The binder covers a hydrophobic patch of helices and strands, rimmed by charged side chains, on the HTH LytTR-type domain of RcoM 1, a heme-containing CO-sensing transcriptional regulator from Paraburkholderia xenovorans.

Target sequence: IPVYRKNRVILLDLKDIVRFQGDGHYTTIVTRDDRYLSNLSLADLELRLDSSIYLRVHRSHIVSLQYAVELVKLDESVNLVMDDAEQTQVPVSRSRTAQLKELLGV

Starting 77-residue minibinder: SEEDSAELYLLLALLLIMAQEQRYAEVMAELREARREGGSPEVERAVRRATARRRRIIGRFTREVREAQAEMARLRQ

Predicted starting complex, target first:
Amino acid sequence: IPVYRKNRVILLDLKDIVRFQGDGHYTTIVTRDDRYLSNLSLADLELRLDSSIYLRVHRSHIVSLQYAVELVKLDESVNLVMDDAEQTQVPVSRSRTAQLKELLGV
Amino acid sequence: SEEDSAELYLLLALLLIMAQEQRYAEVMAELREARREGGSPEVERAVRRATARRRRIIGRFTREVREAQAEMARLRQ
């Protein structure tokens, strides 16, 4: 995926990407080591990515399931701990339950 | 509800186990190829690192599956 950093266009290998975060203006693509900007929306990315590997878990987050290393259960919510430098916690919307069931075949 | 959250937690834990197994299989396929091409101490360290990571992370998610199952059983009382 072409991305931009420090006035350069860079081709990222999908397998290096930990997560994508949207803020309504840009998408930040996060690897273990760095962050990159993309002009693709999360909706655009979701259509292009393999949903069994890269899952939209929240309106502002797509994560690589291979880079999720811990679950945190709070009273009414569930967060993923991602294997990026900051060990970012990403919330999972309960509206995703049906999608998860489909992926698991249940 | 507490049951809906426990169900989400269970489904996520199961899905993450599957994803970690897939990642391990992909990494090991690459490392096995590197071994055939001559290997190295770096390749063997990568094998050990990948195996340890899988055990640690799948162990964590397996415990979380058990916790979610117990919570759902409790809530159905």

The binder's first helix lies across target Leu65, Val78, Val92, Leu100 and Leu104, while its second follows the target strand from Val69 to Leu71. All structures and binding effects here come from computation, not experiment. Each design modifies the parent sequence, meaning the best so far, and is compared with it.

## Design 1

S5D/L8F/R60H gives a predicted gain and becomes the parent sequence. On the first helix, Asp5 forms a salt bridge with target Arg94, and Phe8 keeps leucine's contacts while reaching target Thr97 and Leu100. On the second, His60 hydrogen-bonds to the target backbone at Leu71, where arginine used Val69. Fuller packing and charge pairing may both help, but their shares cannot be separated.

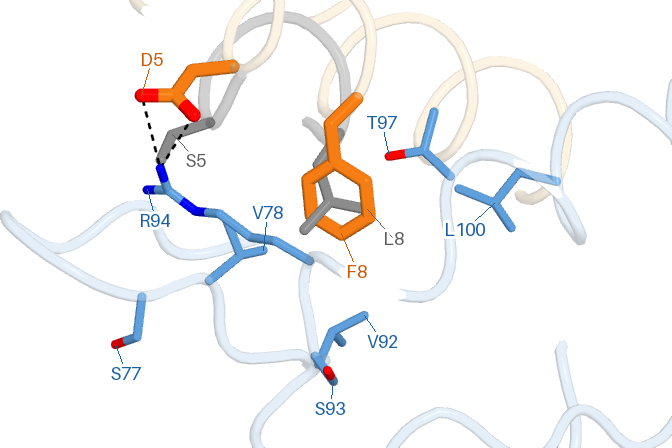
L8F and S5D near target Arg94, Thr97 and Leu100, with old side chains gray, new ones orange and target residues blue. Here and below, any dashes link polar atoms that lie close in one sampled model; only those that persist from model to model count as bonds in the text.

## Design 2

With F8V/Y9L/L14V/F61W, computed binding goes down sharply. Of the five target residues around the Phe8 ring, Val8 retains only Thr97, and Leu9 lacks tyrosine's hydrogen bond to target Arg94. Binder Val14 and Trp61 keep their predecessors' partners, so an underfilled pocket at position 8 is a plausible cause.

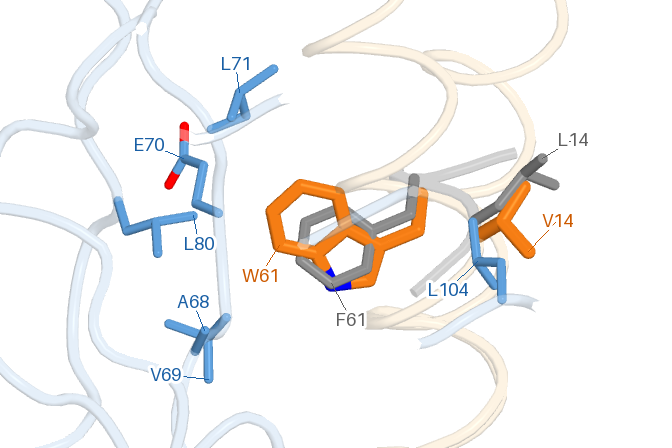
F61W and L14V with target Ala68 to Leu71, Leu80 and Leu104.

## Design 3

Q20V/H60E/F61G brings a large predicted loss. Gly61 removes the ring that covers target Val69 to Leu71, and Glu60 puts a negative charge beside target Glu70, probably loosening the second helix's hold. On the first helix, Val20 cannot make glutamine's hydrogen bonds to the target backbone at Leu65, Gln66 and Ala68.

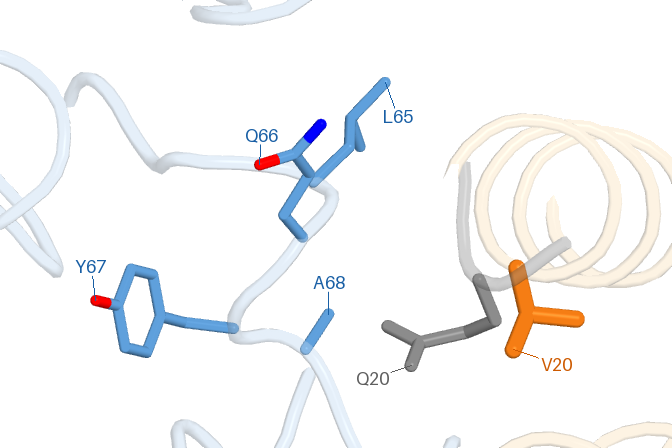
Q20V beside target Leu65 to Ala68.

## Design 4

F8M/L11Q/R23Y leaves computed binding about level, and the parent sequence stays. Met8 and Gln11 each let go of target Leu100 but keep their other packing, while Tyr23 rests against target Gln66 without arginine's hydrogen bond. Long, nonpolar methionine appears to replace much of the phenylalanine ring.

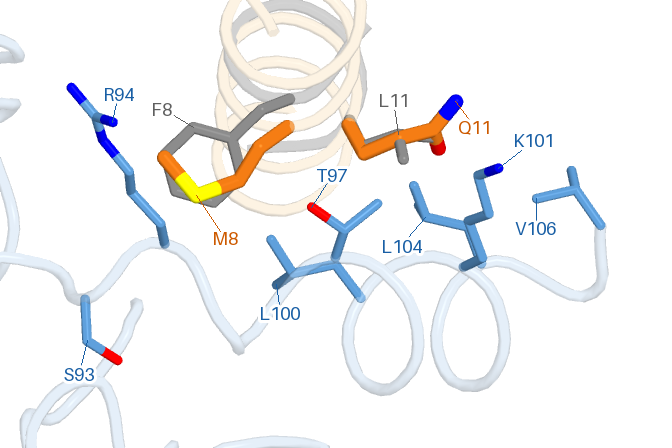
F8M and L11Q near target Arg94, Thr97, Leu100 and Lys101.

## Design 5

A large predicted loss follows L15F/R23Q/R53H. Phe15, midway along the first helix, adds contacts with target Leu55 and Leu100. However, Gln23 drops the backbone hydrogen bond to target Gln66, and His53, on the second helix, gives up the salt bridge to target Asp83. The missing charge pair may outweigh the added packing.

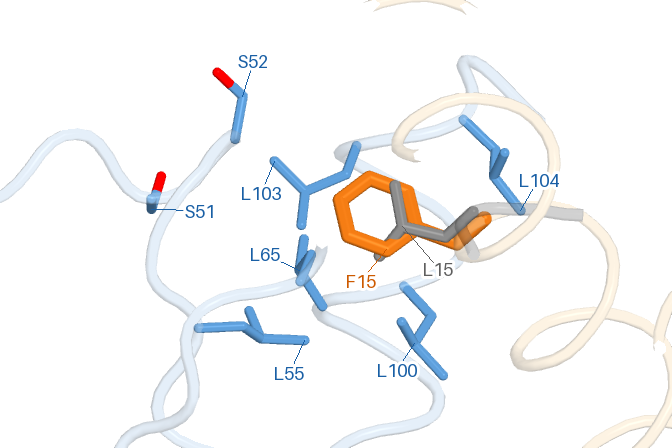
L15F among target Leu55, Leu65, Leu100, Leu103 and Leu104.

## Design 6

L15V/Q20S/R23T makes little predicted difference and is not kept. Val15 holds leucine's hydrophobic partners and adds target Leu100. Ser20 loses glutamine's backbone hydrogen bonds, while Thr23 bonds to target Gln66. The bonds from binder Gln20 thus seem dispensable in this combination.

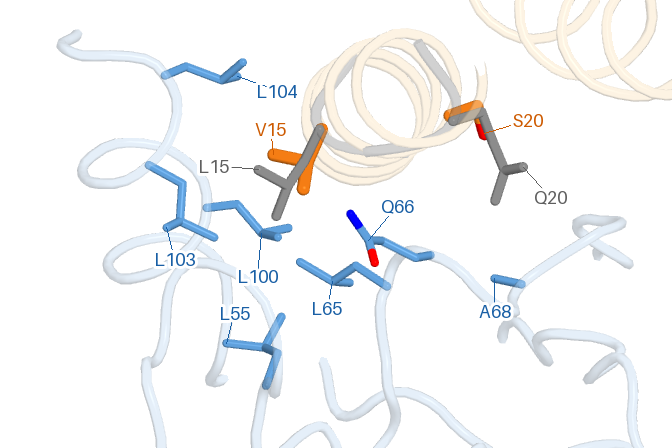
L15V and Q20S with target Leu65, Gln66, Ala68 and Leu100.

## Design 7

For E7W/Q20I/I57W, computed binding goes far down. Trp7 forfeits the salt bridge to target Lys101, and Ile20 cannot hydrogen-bond through its side chain. Trp57 meets only target Val69, as isoleucine does. Binder Phe8 and Leu12 each lose a contact too, suggesting that the added bulk shifts the binder's seating.

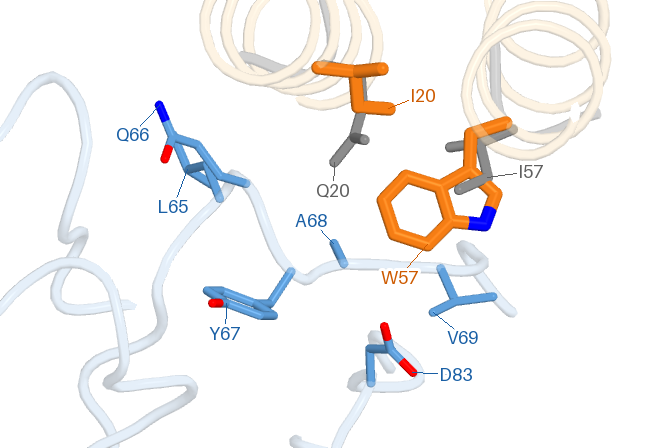
Q20I and I57W near target Gln66, Ala68, Val69 and Asp83.

## Design 8

F8H/Q22Y/H60R/E67D results in a predicted loss. His8 hydrogen-bonds to target Thr97 but leaves target Val78, Val92 and Leu100, probably a poor exchange in a nonpolar pocket. The shorter Asp67 loses its salt bridge to target Lys73, and Arg60 returns to the target backbone at Val69. Binder position 22 remains peripheral.

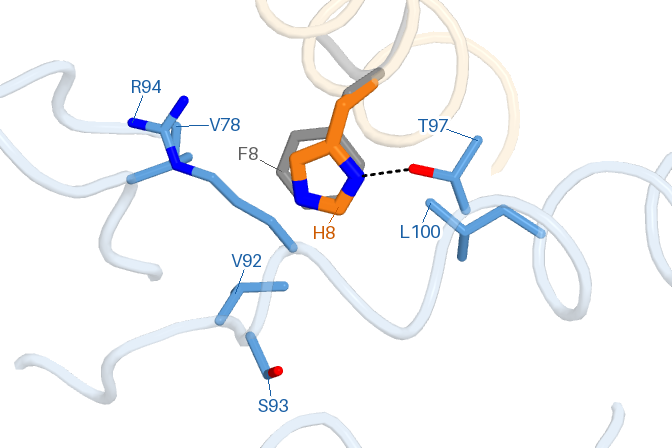
F8H among target Val78, Val92, Arg94, Thr97 and Leu100.

## Design 9

With Y9V/L11A/I57V, computed binding goes up, and all three changes enter the parent sequence. Each side chain shrinks: Val9 keeps only target Lys73, Ala11 keeps only target Leu100, and Val57 still meets target Val69. The contacts do not explain the improvement, though smaller residues might let the helices settle more comfortably.

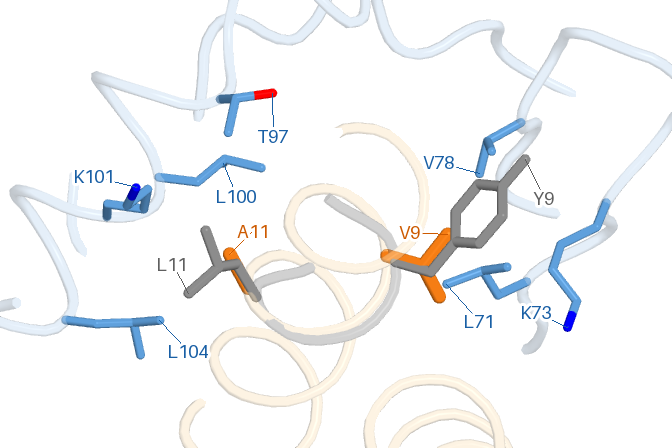
L11A and Y9V near target Lys73, Val78, Leu100 and Leu104.

## Design 10

L15A/Q20N/P41E is predicted to be roughly neutral and is set aside. Ala15 largely withdraws from the target, but binder Met18 picks up target Leu103 and Leu104, perhaps compensating. Asn20 preserves the hydrogen bonds to the target backbone at Leu65 and Ala68. Binder position 41 lies outside the interface.

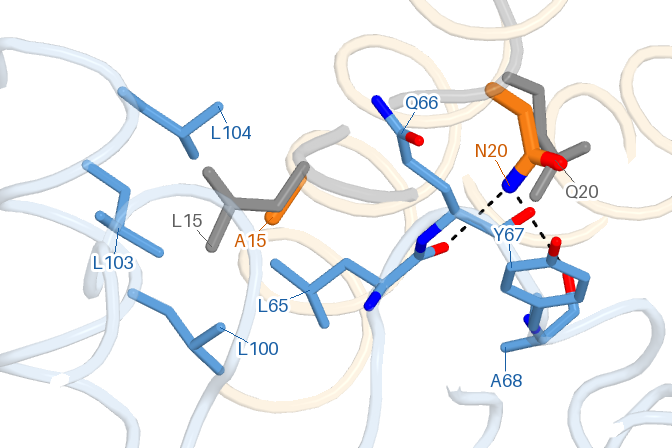
Q20N and L15A with target Leu65, Ala68, Leu100 and Leu104.

## Design 11

D5W/Q20W/R53Y sends computed binding down. Trp5 trades the salt bridge with target Arg94 for packing on target Glu76 to Val78, and Tyr53 replaces the one with target Asp83 by a hydrogen bond and packing. Trp20 bonds only to target Gln66. Aromatic contact seems a poor substitute for charge pairing at the rim.

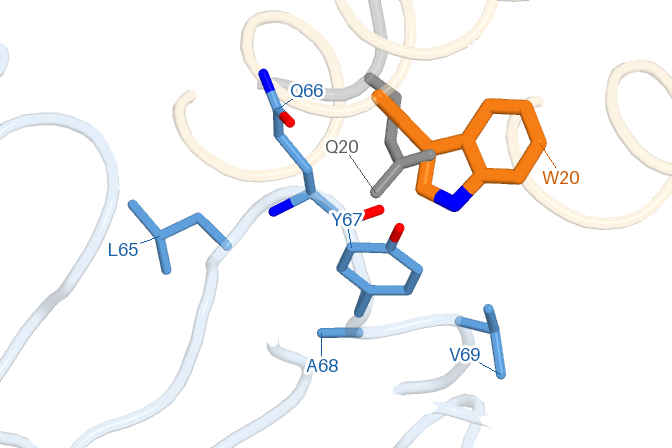
Q20W beside target Leu65 to Val69.

## Design 12

After L15A/V27I/A52K, computed binding is essentially unchanged, so the parent sequence stands. Ala15 only grazes the target's leucines, and binder Met18 again reaches target Leu104. Neither Ile27 nor Lys52 engages the target, which supports the view that binder position 15 can be small.

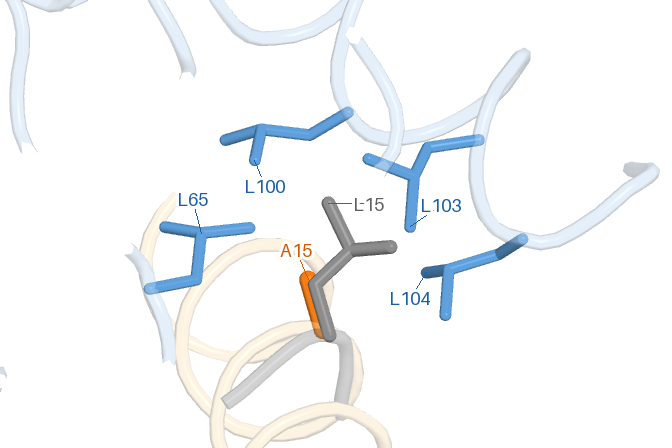
L15A facing target Leu65, Leu100, Leu103 and Leu104.

## Design 13

L15Y/A19V/Q20L yields no clear predicted gain or loss and is not carried forward. Tyr15 lies against the target's leucines and hydrogen-bonds to the backbone of target Ser52. Val19 retains target Leu65, and Leu20 touches target Gln66 without glutamine's hydrogen bonds. A ring can apparently fit at binder position 15, so size alone is unlikely to explain design 5.

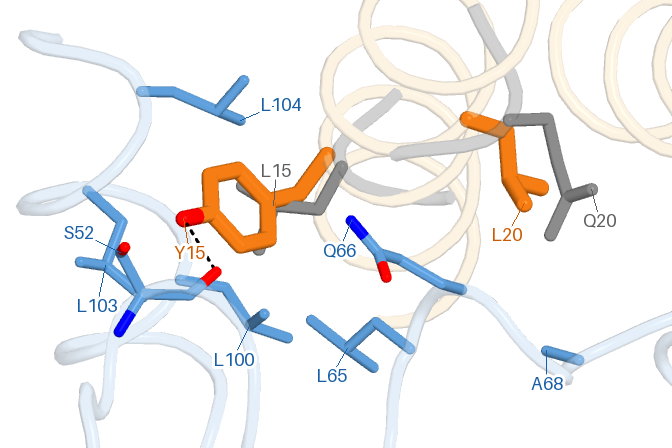
L15Y and Q20L near target Ser52, Leu65, Gln66 and Leu103.

## Design 14

D4E/L15V/R32L/T51N produces a slight predicted gain and becomes the parent sequence. Only Val15 contacts the target, adding Leu65 to the three target leucines already covered. That suits a compact nonpolar residue, but the same change is part of neutral design 6, and the other three may contribute.

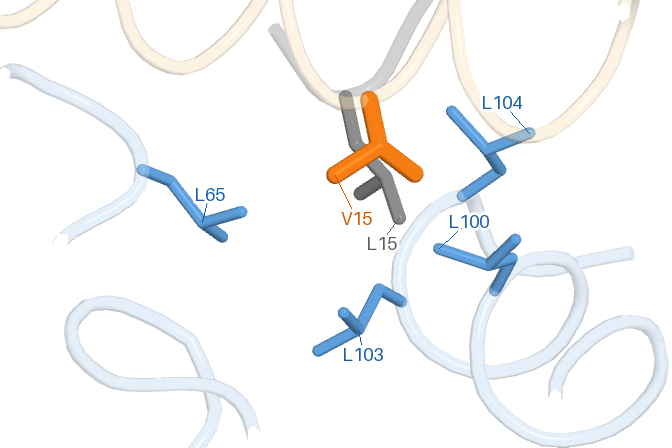
L15V among target Leu65, Leu100, Leu103 and Leu104.

## Design 15

A19S/E26Y/H60I leads to a predicted loss. Ile60 stays against target Glu70 but loses histidine's packing and backbone hydrogen bond at target Leu71. Ser19 still meets target Leu65, and Tyr26 gains a hydrogen bond to target Lys15, which may not make up for the poorer attachment to the strand.

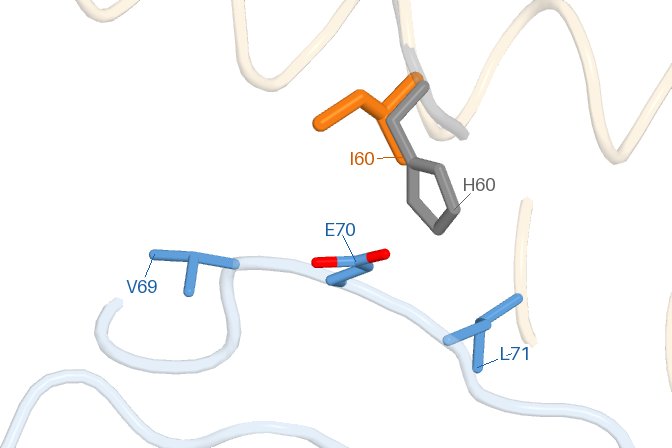
H60I beside target Val69, Glu70 and Leu71.

## What the predictions favor

Design 14 is the best overall, with a confidently modelled interface and a large predicted gain over the start. It carries D4E/S5D/L8F/Y9V/L11A/L15V/R32L/T51N/I57V/R60H.

Final sequence: SEEEDAEFVLALALVLIMAQEQRYAEVMAELLEARREGGSPEVERAVRRANARRRRVIGHFTREVREAQAEMARLRQ

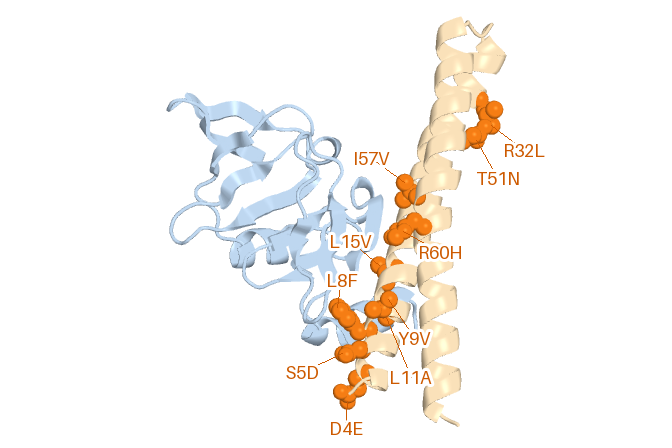
The final complex, with the target pale blue, the binder pale orange and side chains that differ from the start as orange spheres.

Because every design combines changes, preferences at single positions are inferences. On the binder's first helix, the predictions favor a large nonpolar residue at position 8, phenylalanine or perhaps methionine, between target Val78, Val92 and Leu100. Binder Leu12, Leu14 and Leu16 extend the hydrophobic face, while positions 9 and 11 can be small. Position 15 accepts several sizes, and Gln20 supplies backbone hydrogen bonds that some combinations can spare.

On the second helix, they favor compact Val57, hydrogen-bonding His60 and aromatic Phe61 along the target strand. Around the rim, they favor complementary charges: binder Asp5 with target Arg94, Glu7 with target Lys101, Arg53 with target Asp83, and Glu64 and Glu67 with target Lys73.

The binder features to avoid are those that accompany predicted losses: a small or polar residue at position 8, tryptophan at 57, glycine or tryptophan at 61, replacement of His60, especially by an acid beside target Glu70, and aromatic rings in place of the rim's salt bridges.